A Small Helical Binder on the Basic Helical Surface of Ribosomal Protein L17

The target is the bacterial 50S ribosomal protein L17, a component of the large ribosomal subunit. The site poses a mixed chemical problem. Leu60, Ile63, Leu76 and Leu80 offer nonpolar surface, but Arg56, Arg57, Arg64, Lys73, Arg77 and Arg81 crowd around them with positive charge. A binder must cover the first group without leaving the second poorly matched.

Target sequence: MRHKRNLSKLGRPTDQRVALVRNQVSKLFEHGYINTTLPRAKAVRSEAEKLITKARRGDLGSIRQCARKLPTKQSLRALLRNVAPALVDKNQGGYTQIAKIKYRRGDGALIVRLSLTDYGT

The starting binder is a 63-residue minibinder that uses mainly its first helix. Phe6, Leu7, Tyr10, Ile13 and Leu17 supply nonpolar contacts, while Glu3 and Asp20 form salt bridges with target Arg64 and Arg81.

Starting binder: DPEIEFLENYREILVGLAADVEEFMDATSPGDEEALAEARRRLAQIQANYDRTERELERLRNQ

Co-folded model of the target and the binder:
């Protein structure tokens, strides 16, 4: 019987990675930027831009989906009050930018700043 | 109840959004008719979303 294998997926590393990305997305929305490794910045960018697109639709269903993916009330408030309204163009995507900072000592990982375009204007 | 908590939070956000749009309108030149018309459309959408959120909260609280 294969039914028990589905239950064994609870608490797996993929769930932990999703939670880490969502926490970083929350910080991006609350502060306008994060500093992290390039691979993590790309993952956070992908998720953040999806949420921004949903927030710009503005229907209750899309907002509920944003709330499900954001761990704090503050991050949803930041998304809806500060982030989505501040993006003046109507482009799909292009809400963020990545800039190189440095190579980290030890492992040589590229540290970048992922920031929201026009945040805080 | 998570749905009630979400709707209460969203209602507060909508109040803040309405205030933000009203502040924009107050700062906008009266002659900029296109910007004012867009702001009025946004305010109407915010009010409609607020009213729908209020109805859903009432429904859930009266179960």

No experiment has tested these proteins: the structures and the effects on binding are all model predictions.

1. The first variant is F6Q + N49F. Phe6, on helix 1, packs against target Leu60, Ile63, Arg64, Ala67 and Leu76; Asn49, on helix 2, only grazes Gly58. The variant ranks far lower than the starting design, which remains the current lead. The model finds no reliable bound arrangement. Gln6 is polar where Phe6 was nonpolar, a likely contributor, though the two mutations are not separated.

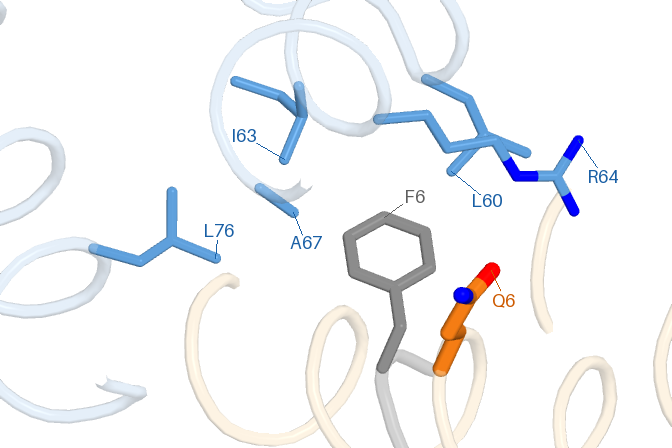
Close-up of F6Q with target Leu60, Ile63, Arg64, Ala67 and Leu76; the old side chain is gray, the new one orange and the target blue. These views use one predicted model apiece and draw its polar contacts as dashes; only those that persist from model to model count as bonds in the text.

2. Next comes L7Y + I13V, both on helix 1. Leu7 packs on target Leu60, and Ile13 on Leu76, Arg77, Leu80 and Arg81. The pair is predicted to be deleterious, and the lead is unchanged. Tyr7 keeps Leu60 and adds a hydrogen bond to Arg64, while binder Asn9 and Glu12 gain polar contacts with Arg77. Val13, however, no longer reaches Leu76. Its smaller side chain may fill the site less well, but Tyr7 could also contribute to the loss.

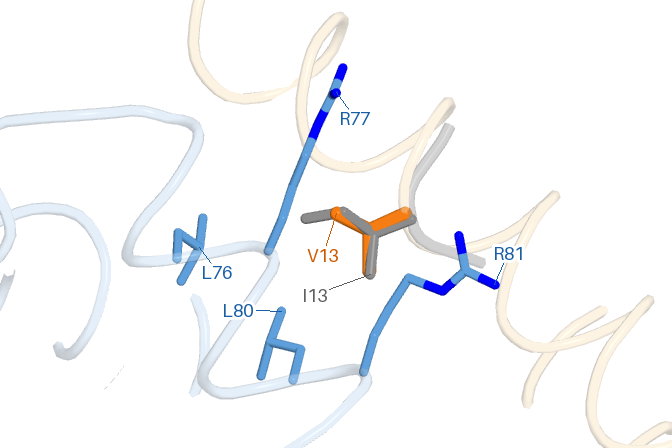
Close-up of I13V with target Leu76, Arg77, Leu80 and Arg81.

3. I13N + G16R + L17K changes three helix 1 positions. Ile13 has the contacts just described, Gly16 lies lightly against target Arg81, and Leu17 packs on that same arginine. The result is a large predicted loss, so the lead stands. No dependable binding pose emerges. The variant trades nonpolar side chains for polar ones and brings two positive charges towards a basic surface, which plausibly hurts; the individual shares are unknown.

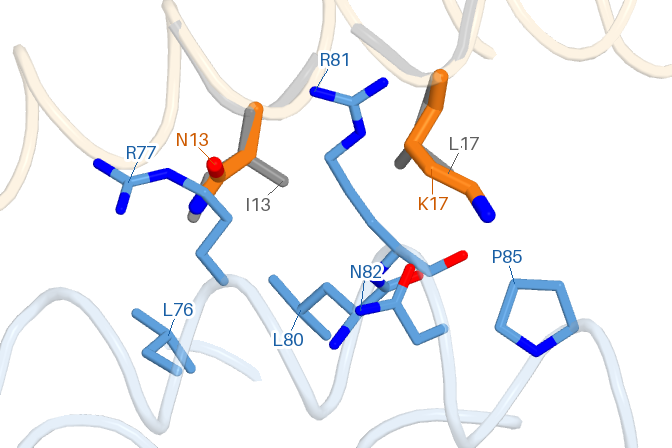
Close-up of I13N and L17K, laid onto the earlier design's pose, with target Leu76, Arg77, Leu80, Arg81, Asn82 and Pro85.

4. Y10K + E12L again alters helix 1. Tyr10 packs on target Leu60, Ile63 and Leu80, and Glu12 has a marginal contact with Arg77. In the prediction this variant comes out far behind, and it is not carried forward. The model cannot place it confidently. Lys10 replaces an aromatic ring with a positive charge, a probable mismatch here, although E12L may matter too.

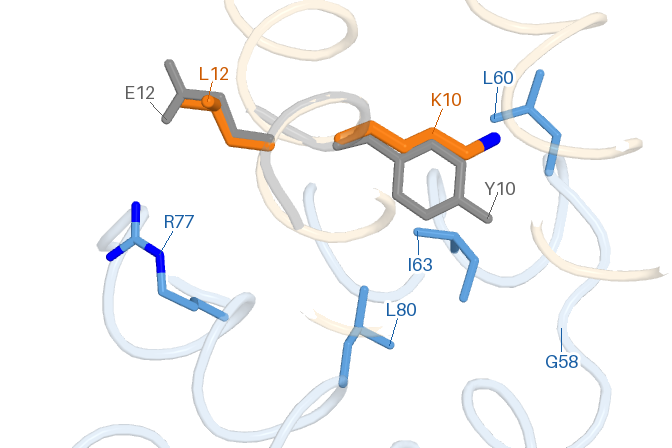
Close-up of Y10K and E12L, laid onto the earlier design's pose, with target Gly58, Leu60, Ile63, Arg77 and Leu80.

5. In N9R + Y10H + N49D, Asn9 on helix 1 starts out packed on target Lys73, Tyr10 on Leu60, Ile63 and Leu80, and Asn49 on helix 2 lightly against Gly58. The predicted loss is large, and the lead is kept. Once more the bound pose is unreliable. Arg9 would put positive charge near Lys73, and His10 is smaller and more polar than tyrosine; either could contribute, but the variant isolates neither.

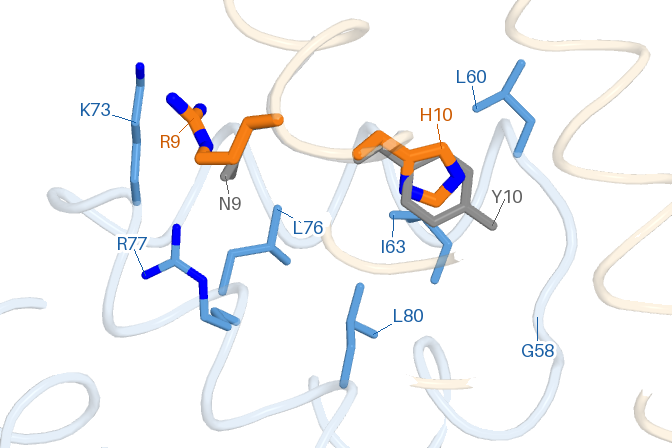
Close-up of N9R and Y10H, laid onto the earlier design's pose, with target Gly58, Leu60, Ile63, Lys73, Leu76, Arg77 and Leu80.

6. I13H + G16D + D20W works along the lower half of helix 1. Ile13 packs on target Leu76, Arg77, Leu80 and Arg81; Gly16 brushes Arg81; Asp20 forms a salt bridge with Arg81. This variant ranks lower, leaving the lead in place. The binder shifts. His13 hydrogen-bonds to the backbone of Ala55 and Leu80, Asp16 takes up a salt bridge with Arg81, and Trp20 packs on Ala84, Pro85 and Val88. Meanwhile, Asn9, Tyr10 and Leu17 lose packing contacts. The new contacts apparently do not repay those losses.

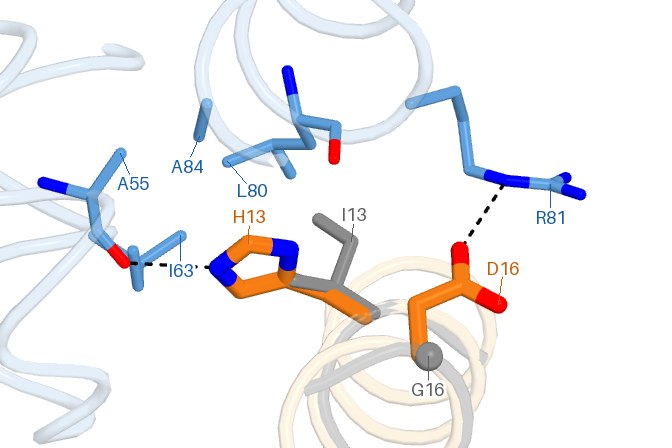
Close-up of I13H and G16D, with the old binder laid onto the new pose and target Ala55, Ile63, Leu80, Arg81 and Ala84.

7. E3I + F6K affects the start of helix 1, where Glu3 forms a salt bridge with target Arg64 and Phe6 packs on Leu60, Ile63, Arg64, Ala67 and Leu76. The pair is predicted to be deleterious and is set aside. The binder adopts a different pose, in which neither new residue holds a lasting target contact. The variant removes a negative charge and adds a positive one beside a basic surface, which is a reasonable explanation for the pair but not for either mutation alone.

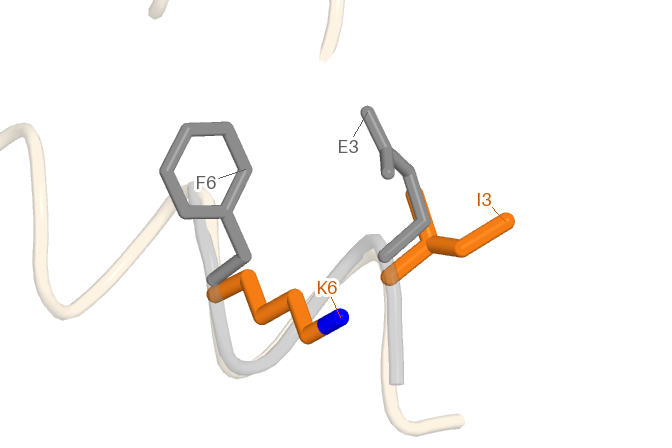
Close-up of E3I and F6K, with the old binder laid onto the new pose; no target residue is close enough to be drawn.

8. I13E is a single mutation at the helix 1 residue that packs on target Leu76, Arg77, Leu80 and Arg81. It brings a large predicted loss, and the lead remains. No trustworthy pose is found, even though glutamate's charge is opposite to that of the two arginines. The likely difficulty is a charged side chain replacing a nonpolar one beside the leucines.

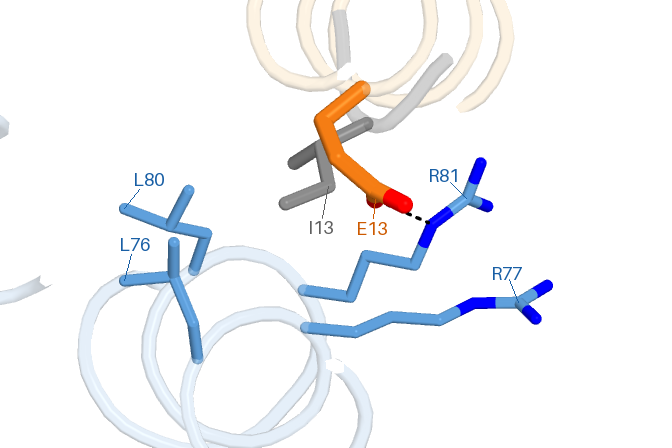
Close-up of I13E with target Leu76, Arg77, Leu80 and Arg81.

9. N9F + T53V pairs the two helices. Asn9 packs on target Lys73, whereas Thr53, on helix 2, has no stable target contact. The variant comes out ahead in the prediction and becomes the current lead. Phe9 covers Lys73, Leu76 and Arg77, and Val53 packs on Leu60. Tyr10 also gains a hydrogen bond to the backbone of Gly58, while Ile13 gives up Leu76. Added nonpolar surface probably helps, but the gain belongs to the pair.

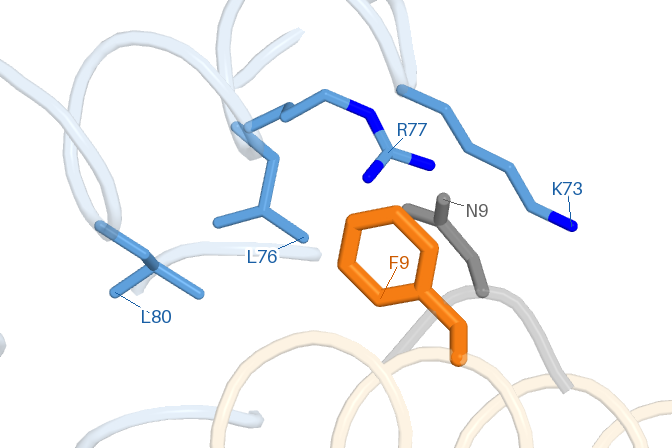
Close-up of N9F with target Lys73, Leu76, Arg77 and Leu80.

10. F6W tests a larger aromatic at position 6, where Phe6 now packs on target Ile63, Arg64 and Ala67. A large predicted loss follows, and the lead is retained. Trp6 keeps those contacts and adds Leu60, yet Leu7 loses Leu60 and Tyr10 loses its hydrogen bond to Gly58. The bulkier side chain seems to displace its neighbours' contacts.

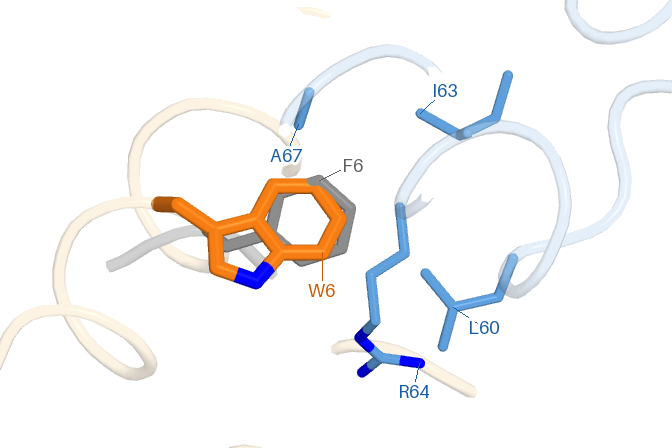
Close-up of F6W with target Leu60, Ile63, Arg64 and Ala67.

11. I13K + E56D combines a helix 1 change with one on helix 2. Ile13 packs on target Arg77, Leu80 and Arg81; Glu56 lies only loosely near Arg64. The variant ranks far lower and is not adopted. The model offers no secure pose. Lys13 places a charge where a nonpolar side chain had packed, and between two arginines at that, so it is a plausible source of trouble; E56D remains untested alone.

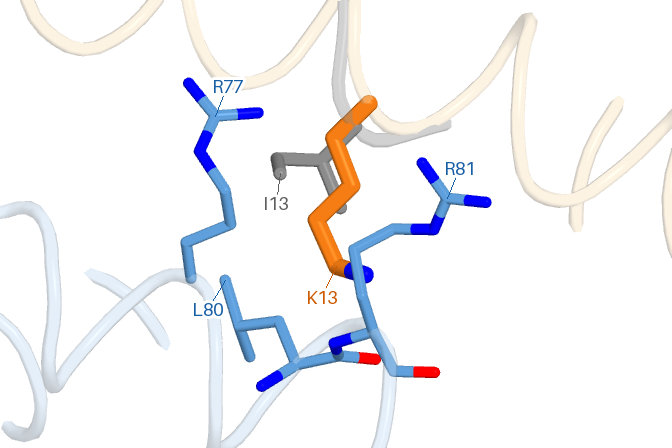
Close-up of I13K, laid onto the earlier design's pose, with target Arg77, Leu80 and Arg81.

12. R52E is a single mutation on helix 2, where Arg52 makes slight contact with target Leu60. It gives a predicted gain and is carried forward as the current lead. Glu52 hydrogen-bonds to the backbone of Leu60 and packs on that residue, and Leu17 now also reaches Pro85. Exchanging positive for negative charge probably suits this basic target.

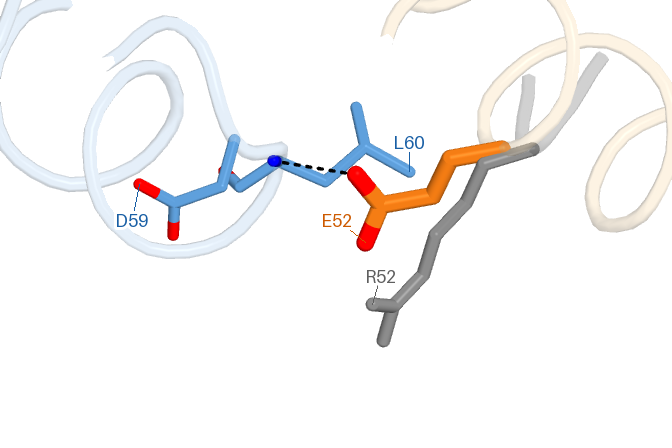
Close-up of R52E with target Asp59 and Leu60.

13. G16I + D20I + R41K changes two helix 1 residues and one on helix 2. Gly16 skims target Arg81, Asp20 forms a salt bridge with it, and Arg41 has no steady contact. The prediction places this variant behind, and the lead does not change. Ile16 packs on Arg81, but Ile20 only grazes Pro85. Gln45 and Asn49 gain backbone hydrogen bonds to Arg56 and Arg57, while Glu12 loses its salt bridge with Arg77 and Ile13 its packing there. Loss of negative charge at position 20 may contribute.

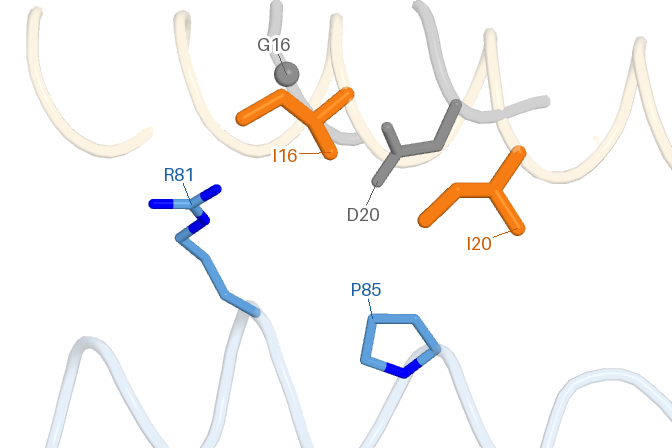
Close-up of G16I and D20I with target Arg81 and Pro85.

14. F6W + F9Y + Q45E returns to position 6. Phe6 packs on target Ile63 and Arg64, Phe9 on Lys73, Leu76 and Arg77, and Gln45, on helix 2, lightly touches Arg57. The predicted loss is large; the lead holds. Trp6 gains Leu60 and Ala67, and Tyr9 hydrogen-bonds to the backbone of Lys73 but drops Leu76. Glu45 has no stable contact, and Leu7, Tyr10 and Glu12 each lose one. F6W was costly alone, so it may dominate again; the other two changes are unresolved.

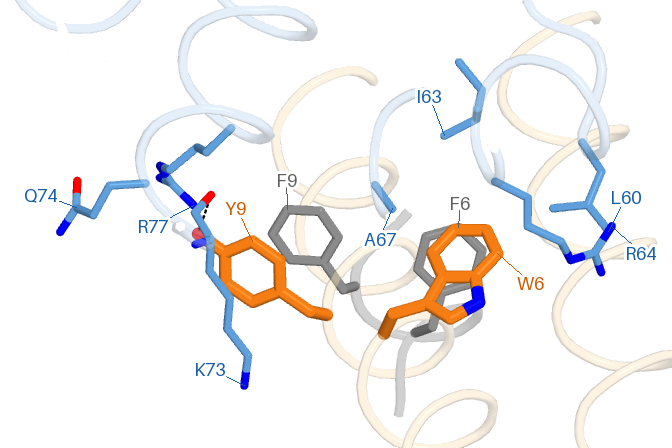
Close-up of F6W and F9Y with target Leu60, Ile63, Arg64, Ala67, Lys73, Gln74 and Arg77.

15. In Y10I + E12D, Tyr10 begins with a hydrogen bond to the backbone of target Gly58 and packing on Leu60, Ile63 and Leu80; Glu12 forms a salt bridge with Arg77. Binding is predicted to weaken, so the lead is kept. Ile10 has only faint contacts, and Asp12 has none that persist. Isoleucine lacks tyrosine's polar group and aromatic ring, which may explain part of the loss.

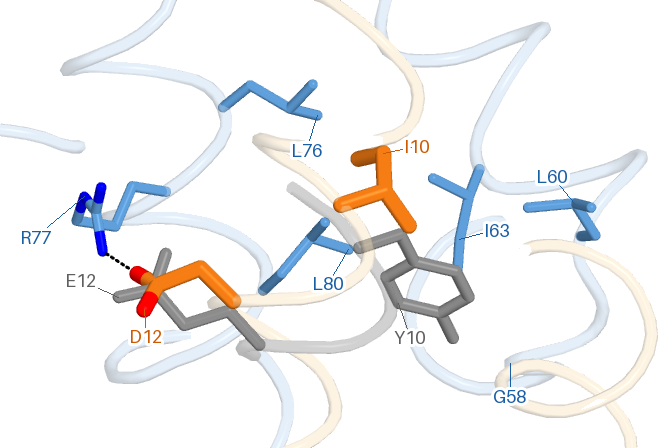
Close-up of Y10I and E12D with target Gly58, Leu60, Ile63, Leu76, Arg77 and Leu80.

16. Y10W replaces the same tyrosine with another aromatic residue. It is predicted to be neutral, and the lead keeps Tyr10. Trp10 retains the hydrogen bond to Gly58 and the packing on Ile63 and Leu80, exchanging Leu60 for Gly58. Elsewhere, Arg42 gains contact with Pro85 as Asn49 loses its hydrogen bond to Gly58. Both side chains are aromatic and can hydrogen-bond, which probably accounts for the tolerance.

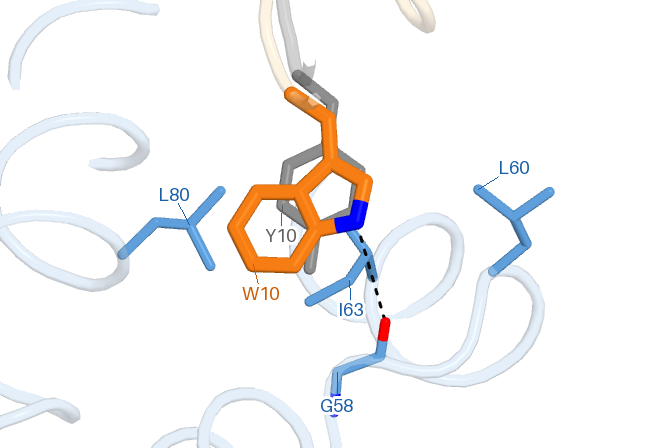
Close-up of Y10W with target Gly58, Leu60, Ile63 and Leu80.

17. E12D + D26A alters two helix 1 acids: Glu12, in a salt bridge with target Arg77, and Asp26, which has no steady target contact. There is essentially no predicted change, and the lead is not replaced. Asp12 loses the salt bridge, and Ala26 makes no contact. Asp12's shorter side chain may explain the lost bridge, whose contribution appears small unless D26A offsets it.

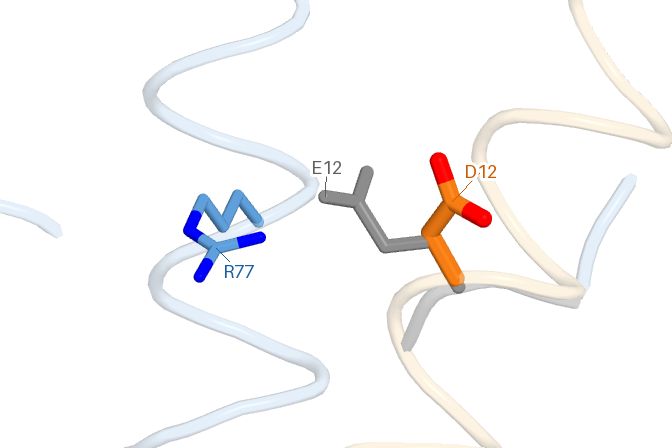
Close-up of E12D with target Arg77.

18. D1S + E22R + E38R changes the N-terminal loop, helix 1 and helix 2. None of the three original residues holds a steady target contact. The variant nevertheless ranks higher and is carried forward. The new residues make no steady contact either, so the interface does not explain the gain, nor can it be assigned to one mutation.

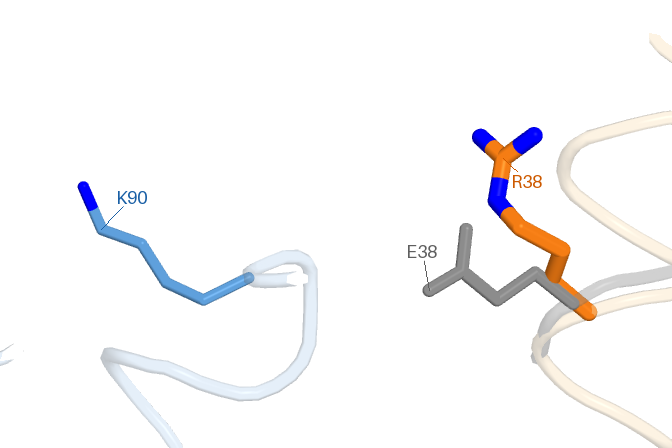
Close-up of E38R with target Lys90.

This last variant is the overall best, with a large predicted gain over the starting design. It combines N9F, T53V, R52E, D1S, E22R and E38R.

Final binder: SPEIEFLEFYREILVGLAADVREFMDATSPGDEEALARARRRLAQIQANYDEVERELERLRNQ

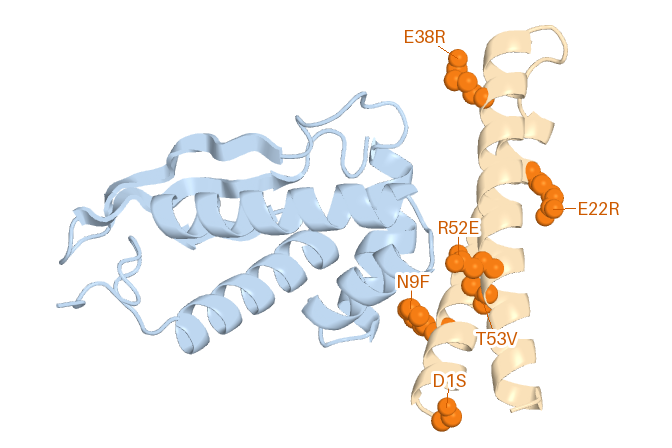
The whole final complex, with the target pale blue, the binder pale orange and side chains that differ from the start shown as orange spheres.

The predictions favor a binder that lays a nonpolar, partly aromatic face of helix 1 over the target's leucines and isoleucine, with polar groups around it. Position 6 favors Phe: Trp is costly alone, and Gln and Lys appear only in losing combinations. Position 10 favors Tyr or Trp, while Lys, His and Ile all occur in variants that lose. Position 13 favors Ile. Glu fails there alone, and Val, Asn, His and Lys fail in company. Leu7 and Leu17 supply further nonpolar contacts, though their replacements were never isolated.

Phe9 and Val53 are favored as a pair. Glu52 has the clearest individual support on helix 2, where Gln45 and Asn49 also hydrogen-bond to the target's backbone. Asp20 is worth keeping for its salt bridge with Arg81, although both replacements came with other changes. The Glu12 salt bridge looks less essential.

What to avoid is charge at position 13, extra bulk at position 6 and, more tentatively, positive charge at positions 6, 9, 10 and 17. The benefit of the final three mutations remains unexplained, and whether any of these designs binds is unknown.